# Editing a nanobody against a DUF4911 protein

The target is a DUF4911 domain-containing protein from Cyanophyceae.

Target sequence: MAFWIKLTFDRALYIIDLDRIAAFYQTSTGRVAFSLSDESITIVVNQQKDPDTYRMILNYIEQTTGHRLEE

Starting nanobody, numbered sequentially along the chain: EVQLVESGGGLVQPGGSLRLSCAASGRIFSNYAMAWFRQAPGQEREFVAGIELDDGDTLYADSVRGRFTNSRDNSKNTLYLQMNSLRAEDTAVYYCAALRRSEYYTIFSRRTMDYWGQGTLVTVSS

A model of the two together, with the target as the first chain:
Amino acid sequence: MAFWIKLTFDRALYIIDLDRIAAFYQTSTGRVAFSLSDESITIVVNQQKDPDTYRMILNYIEQTTGHRLEE
Amino acid sequence: EVQLVESGGGLVQPGGSLRLSCAASGRIFSNYAMAWFRQAPGQEREFVAGIELDDGDTLYADSVRGRFTNSRDNSKNTLYLQMNSLRAEDTAVYYCAALRRSEYYTIFSRRTMDYWGQGTLVTVSS
Repeated sequence: MAFWIKLTFDRALYIIDLDRIAAFYQTSTGRVAFSLSDESITIVVNQQKDPDTYRMILNYIEQTTGHRLEE
Repeated sequence: EVQLVESGGGLVQPGGSLRLSCAASGRIFSNYAMAWFRQAPGQEREFVAGIELDDGDTLYADSVRGRFTNSRDNSKNTLYLQMNSLRAEDTAVYYCAALRRSEYYTIFSRRTMDYWGQGTLVTVSS
């Protein structure tokens, strides 16, 4: 039903349902980004800083769309 | 201490262009991510564009992608937002903001940004 990830930032815990994300944006420098709540929150996951979360998001995109993004 | 000063706002016709500047004091660029936000009347402040300062890559909100270009000039400690093909819905107060580099993630939101400028008004009206 839902695909959840956890992010800890500035002593806050964010629990995010990827199934509710309207779009993902990938940069050529190893970042994937997405927004919550009509662009009020934009989250950027950097491959070099958190390769595990980065890979989880890319795998999620492949599993749900069939589109495999470059790592 | 970090201070951010925006400039370049004004009145412009639909289809027109405008360039915003954000001058930063101190040595902000190597230790921070920076972003532009905007707030239209009655709306929450929303992300427009962001840049992490160590490699200069830029991320854009869907509503402005292809029309706005975020860039920086390290020699002048200045962040720019070039806005092209402006539309009435781009009317807002635009804010420059800075966020200390995260160990793990960058989250651009009103609640996470450490420093804000005063804002500069952009009005797109015929």

Every structure and binding outcome here comes from computation, and none from measurement.

## The CDR2 and CDR3 loops

Which way does binding move if the binder takes aspartate 55 to glutamate and serine 109 to threonine?

Result: Downward, by prediction. Both edits are conservative, but neither design docks reliably, so contacts cannot say why. The starting sequence remains the working design.

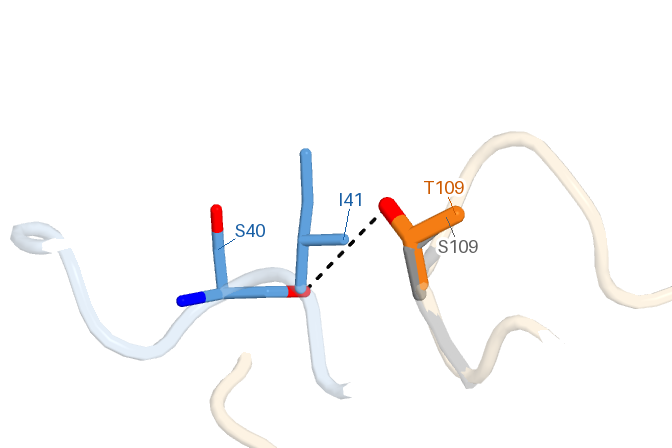
Serine 109 to threonine near target Ser40 and Ile41, with the old side chain gray, the new one orange and target residues blue. Throughout, dashed lines are the polar contacts of just the one model drawn; some don't hold up in repeat predictions, and the text doesn't count them.

How would binding shift with isoleucine 107 to threonine, phenylalanine 108 to leucine and serine 109 to arginine?

Result: It would likely weaken. This stretch of CDR3 becomes more polar, but with the binder's placement still uncertain, no lost contact can be blamed.

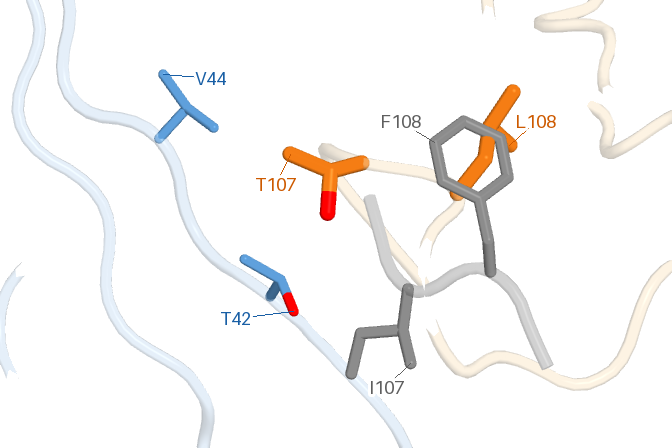
Isoleucine 107 to threonine and phenylalanine 108 to leucine near target Thr42 and Val44, with the old binder laid onto the new pose.

Do leucine 99 to alanine and tyrosine 105 to tryptophan make a better binder?

Result: No, the two are predicted to be on par. A pose does emerge, with Trp105 against the target's Leu7, Ile43, Val45 and Thr53 and hydrogen-bonded to its Asp50, while Ala99 makes no lasting contact. Neither edit is kept.

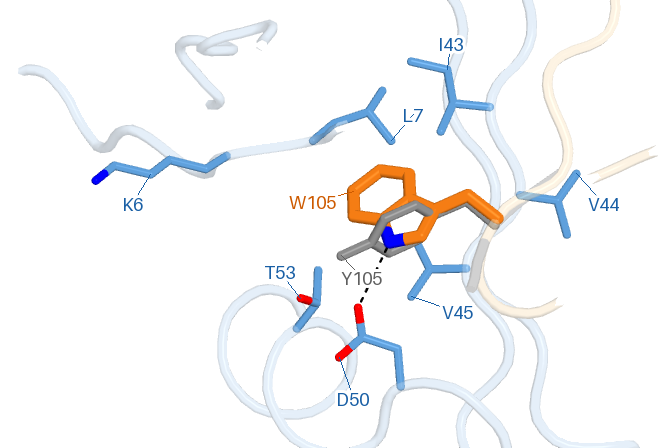
Tyrosine 105 to tryptophan among target Leu7, Ile43, Val45, Asp50 and Thr53.

Would a variant with aspartate 57 to leucine and tyrosine 105 to asparagine bind better or worse?

Result: Far better, the prediction says. Where the start had no dependable pose, Leu57 now rests against target Thr27 and Arg31, whose long side chain offers nonpolar surface as well as charge. Asn105 lies against target Val45 and hydrogen-bonds to Asp50 and the backbone of Asn46, a job suited to an amide that both donates and accepts. The edits share the credit, and both enter the working design.

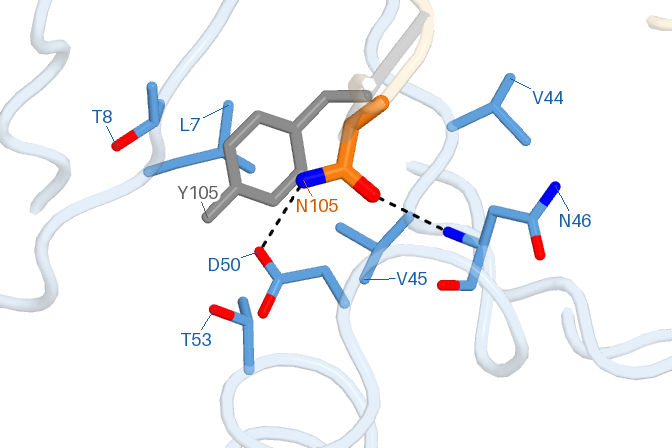
Tyrosine 105 to asparagine beside target Val45, Asn46 and Asp50.

## Along CDR3

How would leucine 99 to tryptophan and serine 109 to asparagine change engagement with the target?

Result: Predicted engagement weakens sharply. Leu99 had touched target Phe9, and Ser109 target Ile41. Both replacements are larger and may crowd those spots, as the variant no longer docks convincingly.

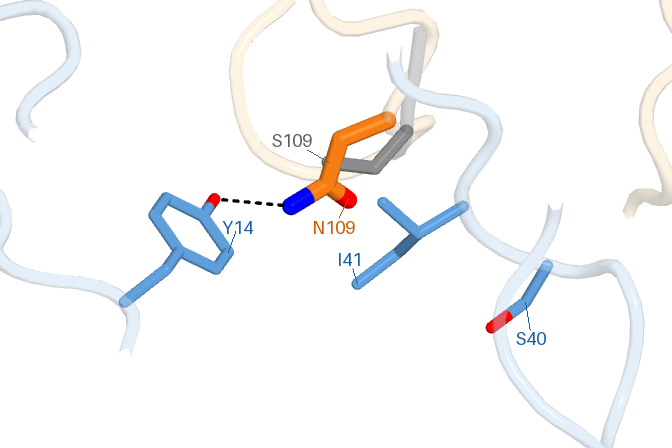
Serine 109 to asparagine near target Tyr14, Ser40 and Ile41.

How do tyrosine 104 to valine and phenylalanine 108 to serine alter recognition?

Result: Modelled recognition becomes much worse, and the pose turns uncertain. Tyr104 had lain against target Thr8 and Asp10, while Phe108 bonded backbone to backbone with target Thr42. Serine could make that bond too, so the rings may matter for contact or loop shape.

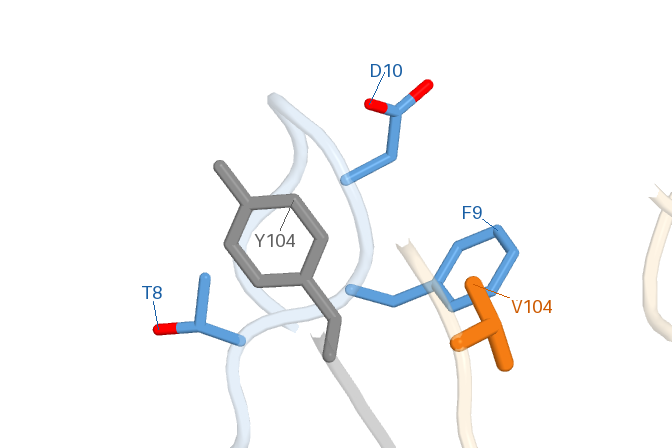
Tyrosine 104 to valine near target Thr8, Phe9 and Asp10, with the variant laid onto the earlier design's pose.

Where does binding go with leucine 57 to phenylalanine and asparagine 105 to lysine?

Result: Steeply downward in the prediction, with no trustworthy pose. Lysine might seem a natural partner for target Asp50, but it is longer than asparagine and cannot accept hydrogen bonds. The ring at 57 may also fit poorly against target Thr27 and Arg31.

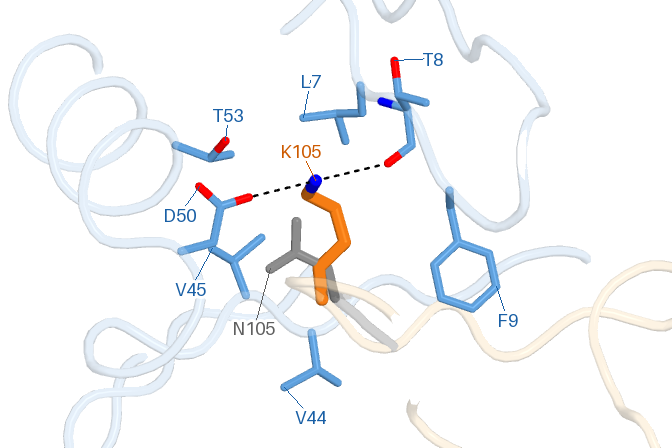
Asparagine 105 to lysine near target Val45, Asp50 and Thr53.

What would glutamate 103 to phenylalanine and phenylalanine 108 to leucine do to binding?

Result: It would probably weaken. Position 103 only grazes target Lys49 either way, and Leu108 keeps the backbone bond to target Thr42, so the contacts leave this loss unexplained.

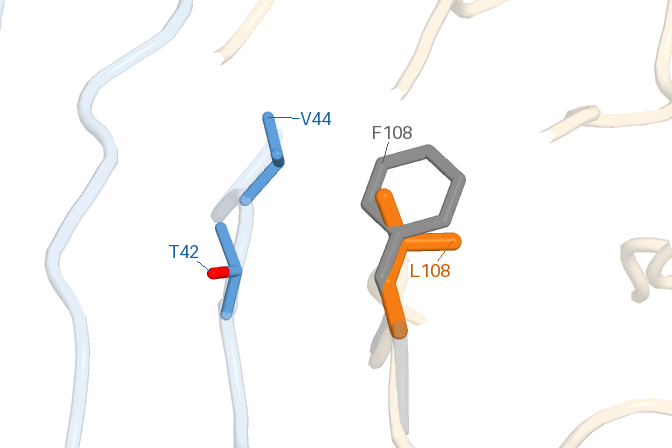
Phenylalanine 108 to leucine beside target Thr42 and Val44.

## Across the three binding loops

Is the binder better with leucine 59 to arginine and serine 102 to histidine?

Result: No, it is predicted to be poorer. Leu59 had covered target Ala33 and Val44, a nonpolar patch where arginine finds no stable hold, and Leu57 slips off target Arg31. His102 trades a backbone bond to target Lys49 for contact with Phe9. A new salt bridge from binder Asp54 to that lysine apparently does not compensate.

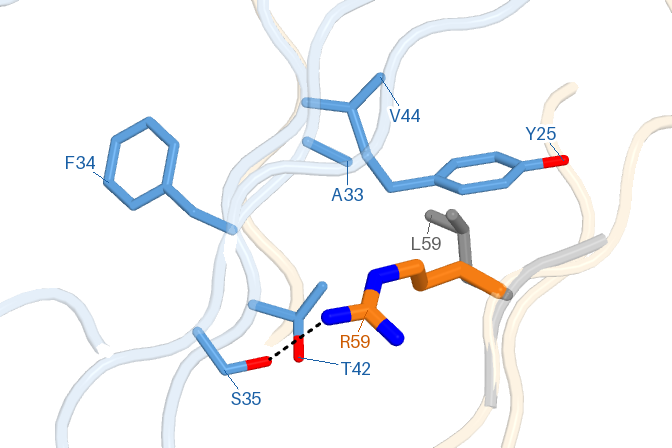
Leucine 59 to arginine near target Tyr25, Ala33 and Val44.

Would phenylalanine 29 to serine, asparagine 105 to glutamate and threonine 112 to arginine help or hurt?

Result: They are predicted to hurt badly, and docking becomes unreliable. Glu105 would bring a negative charge up to target Asp50, a plausible cause. But Thr112 had touched target Phe9, and Phe29, though without a regular target contact, could support CDR1.

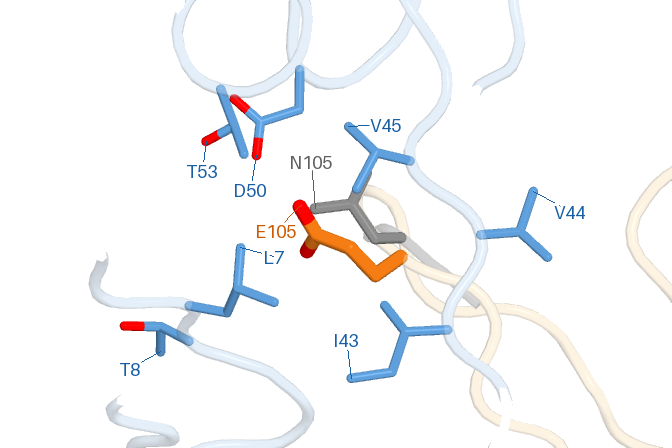
Asparagine 105 to glutamate near target Val45, Asp50 and Thr53.

What happens to engagement with leucine 57 to tryptophan and asparagine 105 to threonine?

Result: It weakens in the model. Trp57 hydrogen-bonds to target Thr27 and Ser28 and touches Arg31 and Val44, but binder Leu59 loses that valine. Thr105 merely brushes its surroundings, perhaps too short to make asparagine's bonds to target Asn46 and Asp50.

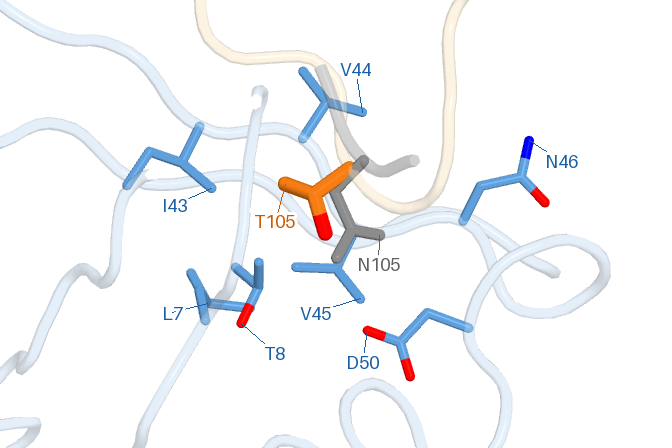
Asparagine 105 to threonine near target Val45, Asn46 and Asp50.

Does recognition change with leucine 57 to isoleucine and tyrosine 104 to glycine?

Result: Predicted recognition is about the same, and the working design stands. Ile57 keeps target Thr27 and exchanges Arg31 for Thr29. Gly104 gives up target Thr8 and Asp10, suggesting that the tyrosine ring is dispensable here. The earlier loss with valine may therefore reflect its branched shape or the accompanying Ser108.

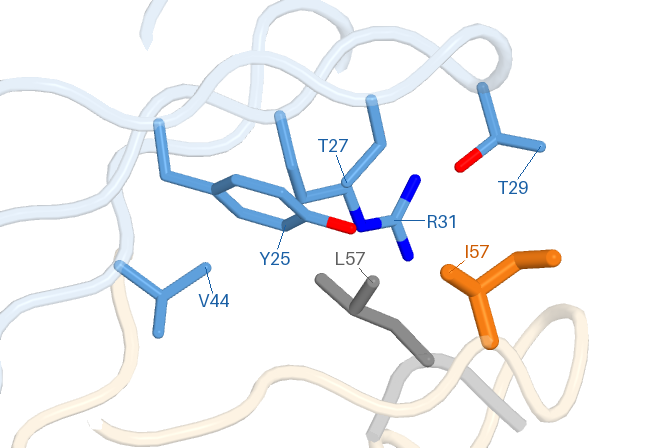
Leucine 57 to isoleucine near target Thr27, Thr29 and Arg31.

## Around the target's Phe9

In which direction do aspartate 55 to glutamate, serine 102 to aspartate and isoleucine 107 to methionine move binding?

Result: Upward, as computed, and all three join the working design. Flexible Met107 keeps target Phe9, Tyr14 and Ile43 and reaches Ile41 in place of Leu7. Asp102 meets target Phe9 and bonds to the backbone of Asp10, despite their like charges. Glu55 lies against target Thr29 and Arg31 but loses aspartate's hydrogen bond and salt bridge. No single edit can claim the gain.

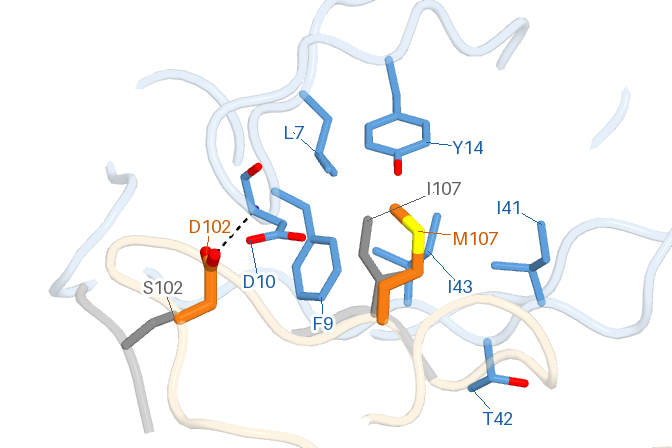
Isoleucine 107 to methionine and serine 102 to aspartate near target Phe9, Asp10, Tyr14, Ile41 and Ile43.

How would binding respond to glutamate 103 to tyrosine, threonine 106 to isoleucine and threonine 112 to glutamate?

Result: It would likely weaken a great deal. Tyr103 settles against target Lys49, and Glu112 leaves Phe9 to hydrogen-bond with Tyr14. Ile106 keeps its backbone bond to target Val44 but loses threonine's packing there. Binder Leu99 and Asp102 also come off Phe9, and Glu52 off Arg31, hinting at a wider shift.

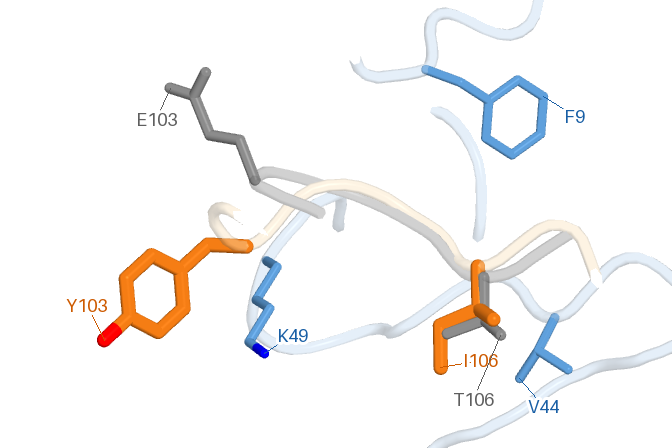
Threonine 106 to isoleucine and glutamate 103 to tyrosine near target Phe9, Val44 and Lys49.

Is the binder better with just threonine 106 to isoleucine and threonine 112 to glutamate?

Result: No, it is predicted to be far poorer, so the drop does not require Tyr103. The same contacts with target Phe9 and Arg31 disappear, and Glu112 only skims target Arg11 and Ala12. Either edit could be responsible.

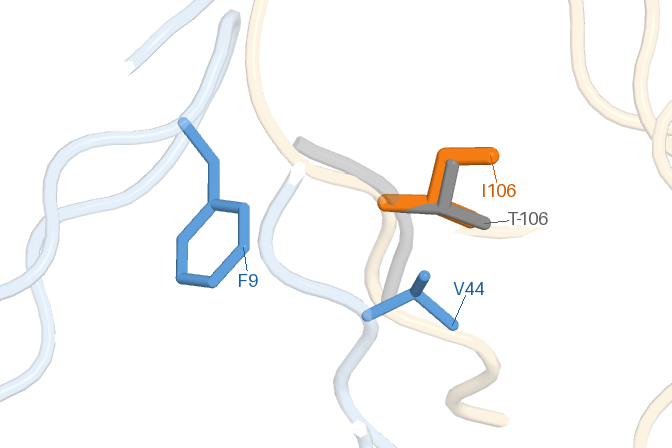
Threonine 106 to isoleucine near target Phe9 and Val44.

Would arginine 101 to serine with aspartate 114 to glutamine bind better or worse?

Result: Worse, by prediction. Ser101 replaces a like-charge encounter with target Lys49 by a backbone hydrogen bond, and position 114 has no consistent contact either way. However, binder Asp102 loses target Phe9 and Asp10, which may outweigh the relief from repulsion.

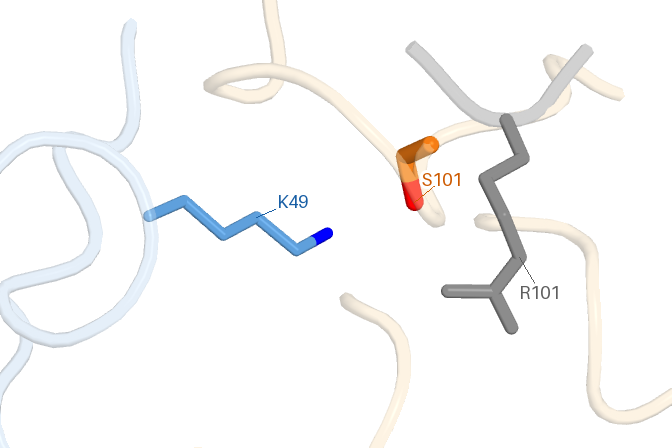
Arginine 101 to serine beside target Lys49.

How would methionine 107 to isoleucine and threonine 112 to glutamate affect engagement?

Result: Predicted engagement strengthens, and both edits enter the working design. Ile107 touches the same target residues as methionine: Phe9, Tyr14, Ile41 and Ile43. Glu112 trades target Phe9 for a hydrogen bond to Tyr14, its carboxylate suiting that hydroxyl, while binder Asp102 and Glu103 close on target Asp10. Since Glu112 is acceptable here, suspicion for the earlier drops moves to Ile106.

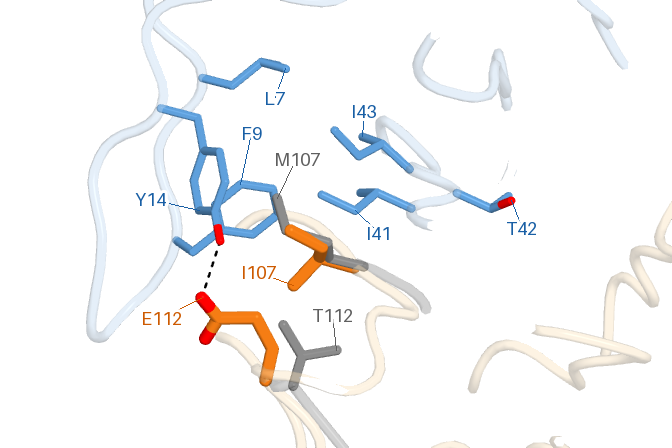
Methionine 107 to isoleucine and threonine 112 to glutamate near target Phe9, Tyr14, Ile41 and Ile43.

## CDR3 beside the target's Val44

What do glutamate 103 to tyrosine and threonine 106 to isoleucine do to recognition now?

Result: Modelled recognition worsens greatly. Tyr103 touches target Phe9 and Asp10 but loses glutamate's backbone bond to the latter, and the bridge from binder Asp54 to target Lys49 goes. Ile106 both bonds to and touches target Val44, so its own contacts do not explain the loss. Still, every variant carrying it falls heavily, suggesting that threonine's hydroxyl or smaller size matters.

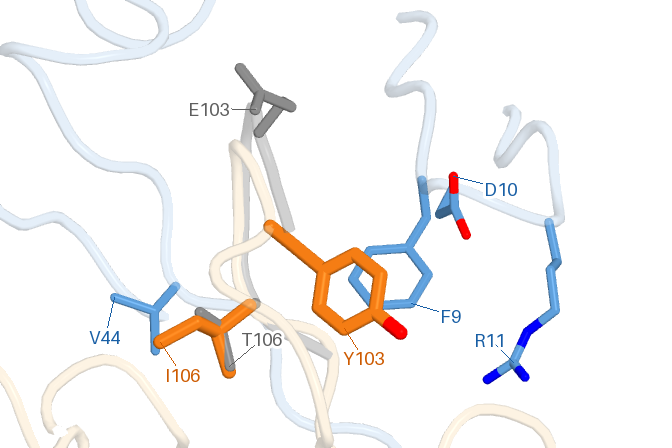
Threonine 106 to isoleucine and glutamate 103 to tyrosine near target Phe9, Asp10 and Val44.

Which way does binding move with aspartate 102 to serine and phenylalanine 108 to tyrosine?

Result: Downward, in the prediction. Tyr108 keeps its backbone bond and adds contact with target Thr42 and Val44. But Ser102 hardly reaches target Phe9 and loses the bonds to Asp10 and Lys49, while binder Glu52 and Glu55 lose packing against Arg31. Those losses probably dominate.

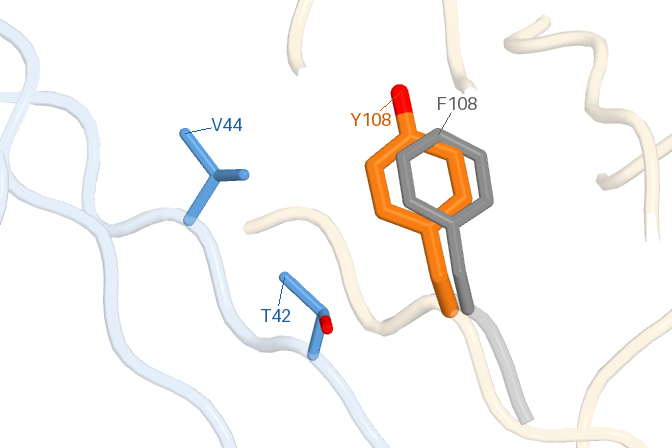
Phenylalanine 108 to tyrosine beside target Thr42 and Val44.

## The assembled interface

The best design overall carries aspartate 55 to glutamate, aspartate 57 to leucine, serine 102 to aspartate, tyrosine 105 to asparagine and threonine 112 to glutamate. Its predicted binding is far better than the start's, though the modelled interface is only moderately certain.

Final sequence: EVQLVESGGGLVQPGGSLRLSCAASGRIFSNYAMAWFRQAPGQEREFVAGIELDEGLTLYADSVRGRFTNSRDNSKNTLYLQMNSLRAEDTAVYYCAALRRDEYNTIFSRREMDYWGQGTLVTVSS

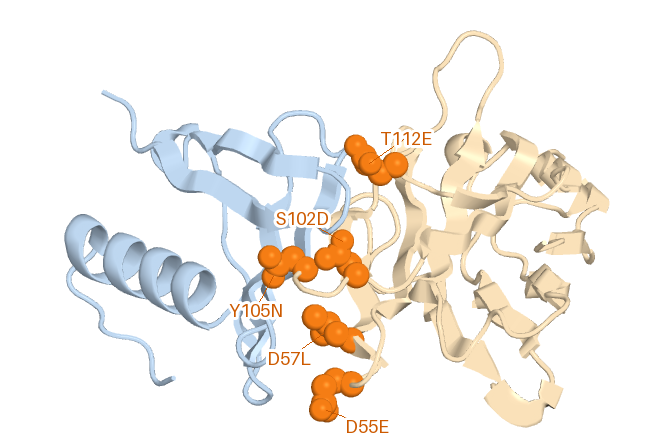
The whole final complex, with the target pale blue, the binder pale orange and side chains that differ from the start as orange spheres.

What does this target want? Edits always came in groups, so each preference is an inference. The predictions favor a CDR3 that pairs along the target's strand, with the backbones of Thr106 and Phe108 bonding to target Val44 and Thr42. Around that pairing, they favor a compact amide at 105 for target Asn46 and Asp50, a nonpolar side chain at 107 among target Phe9, Tyr14, Ile41 and Ile43, aspartate at 102 for the backbone of target Asp10, and glutamate at 112 for target Tyr14.

In CDR2, they favor leucine or isoleucine at 57 against target Thr27, leucine at 59 on target Val44, and acidic residues at 52 and 54 facing target Arg31 and Lys49. They disfavor isoleucine at 106, charge at 105 or 59, aromatic rings at 57 or 103, and replacing Phe108 or Ser109.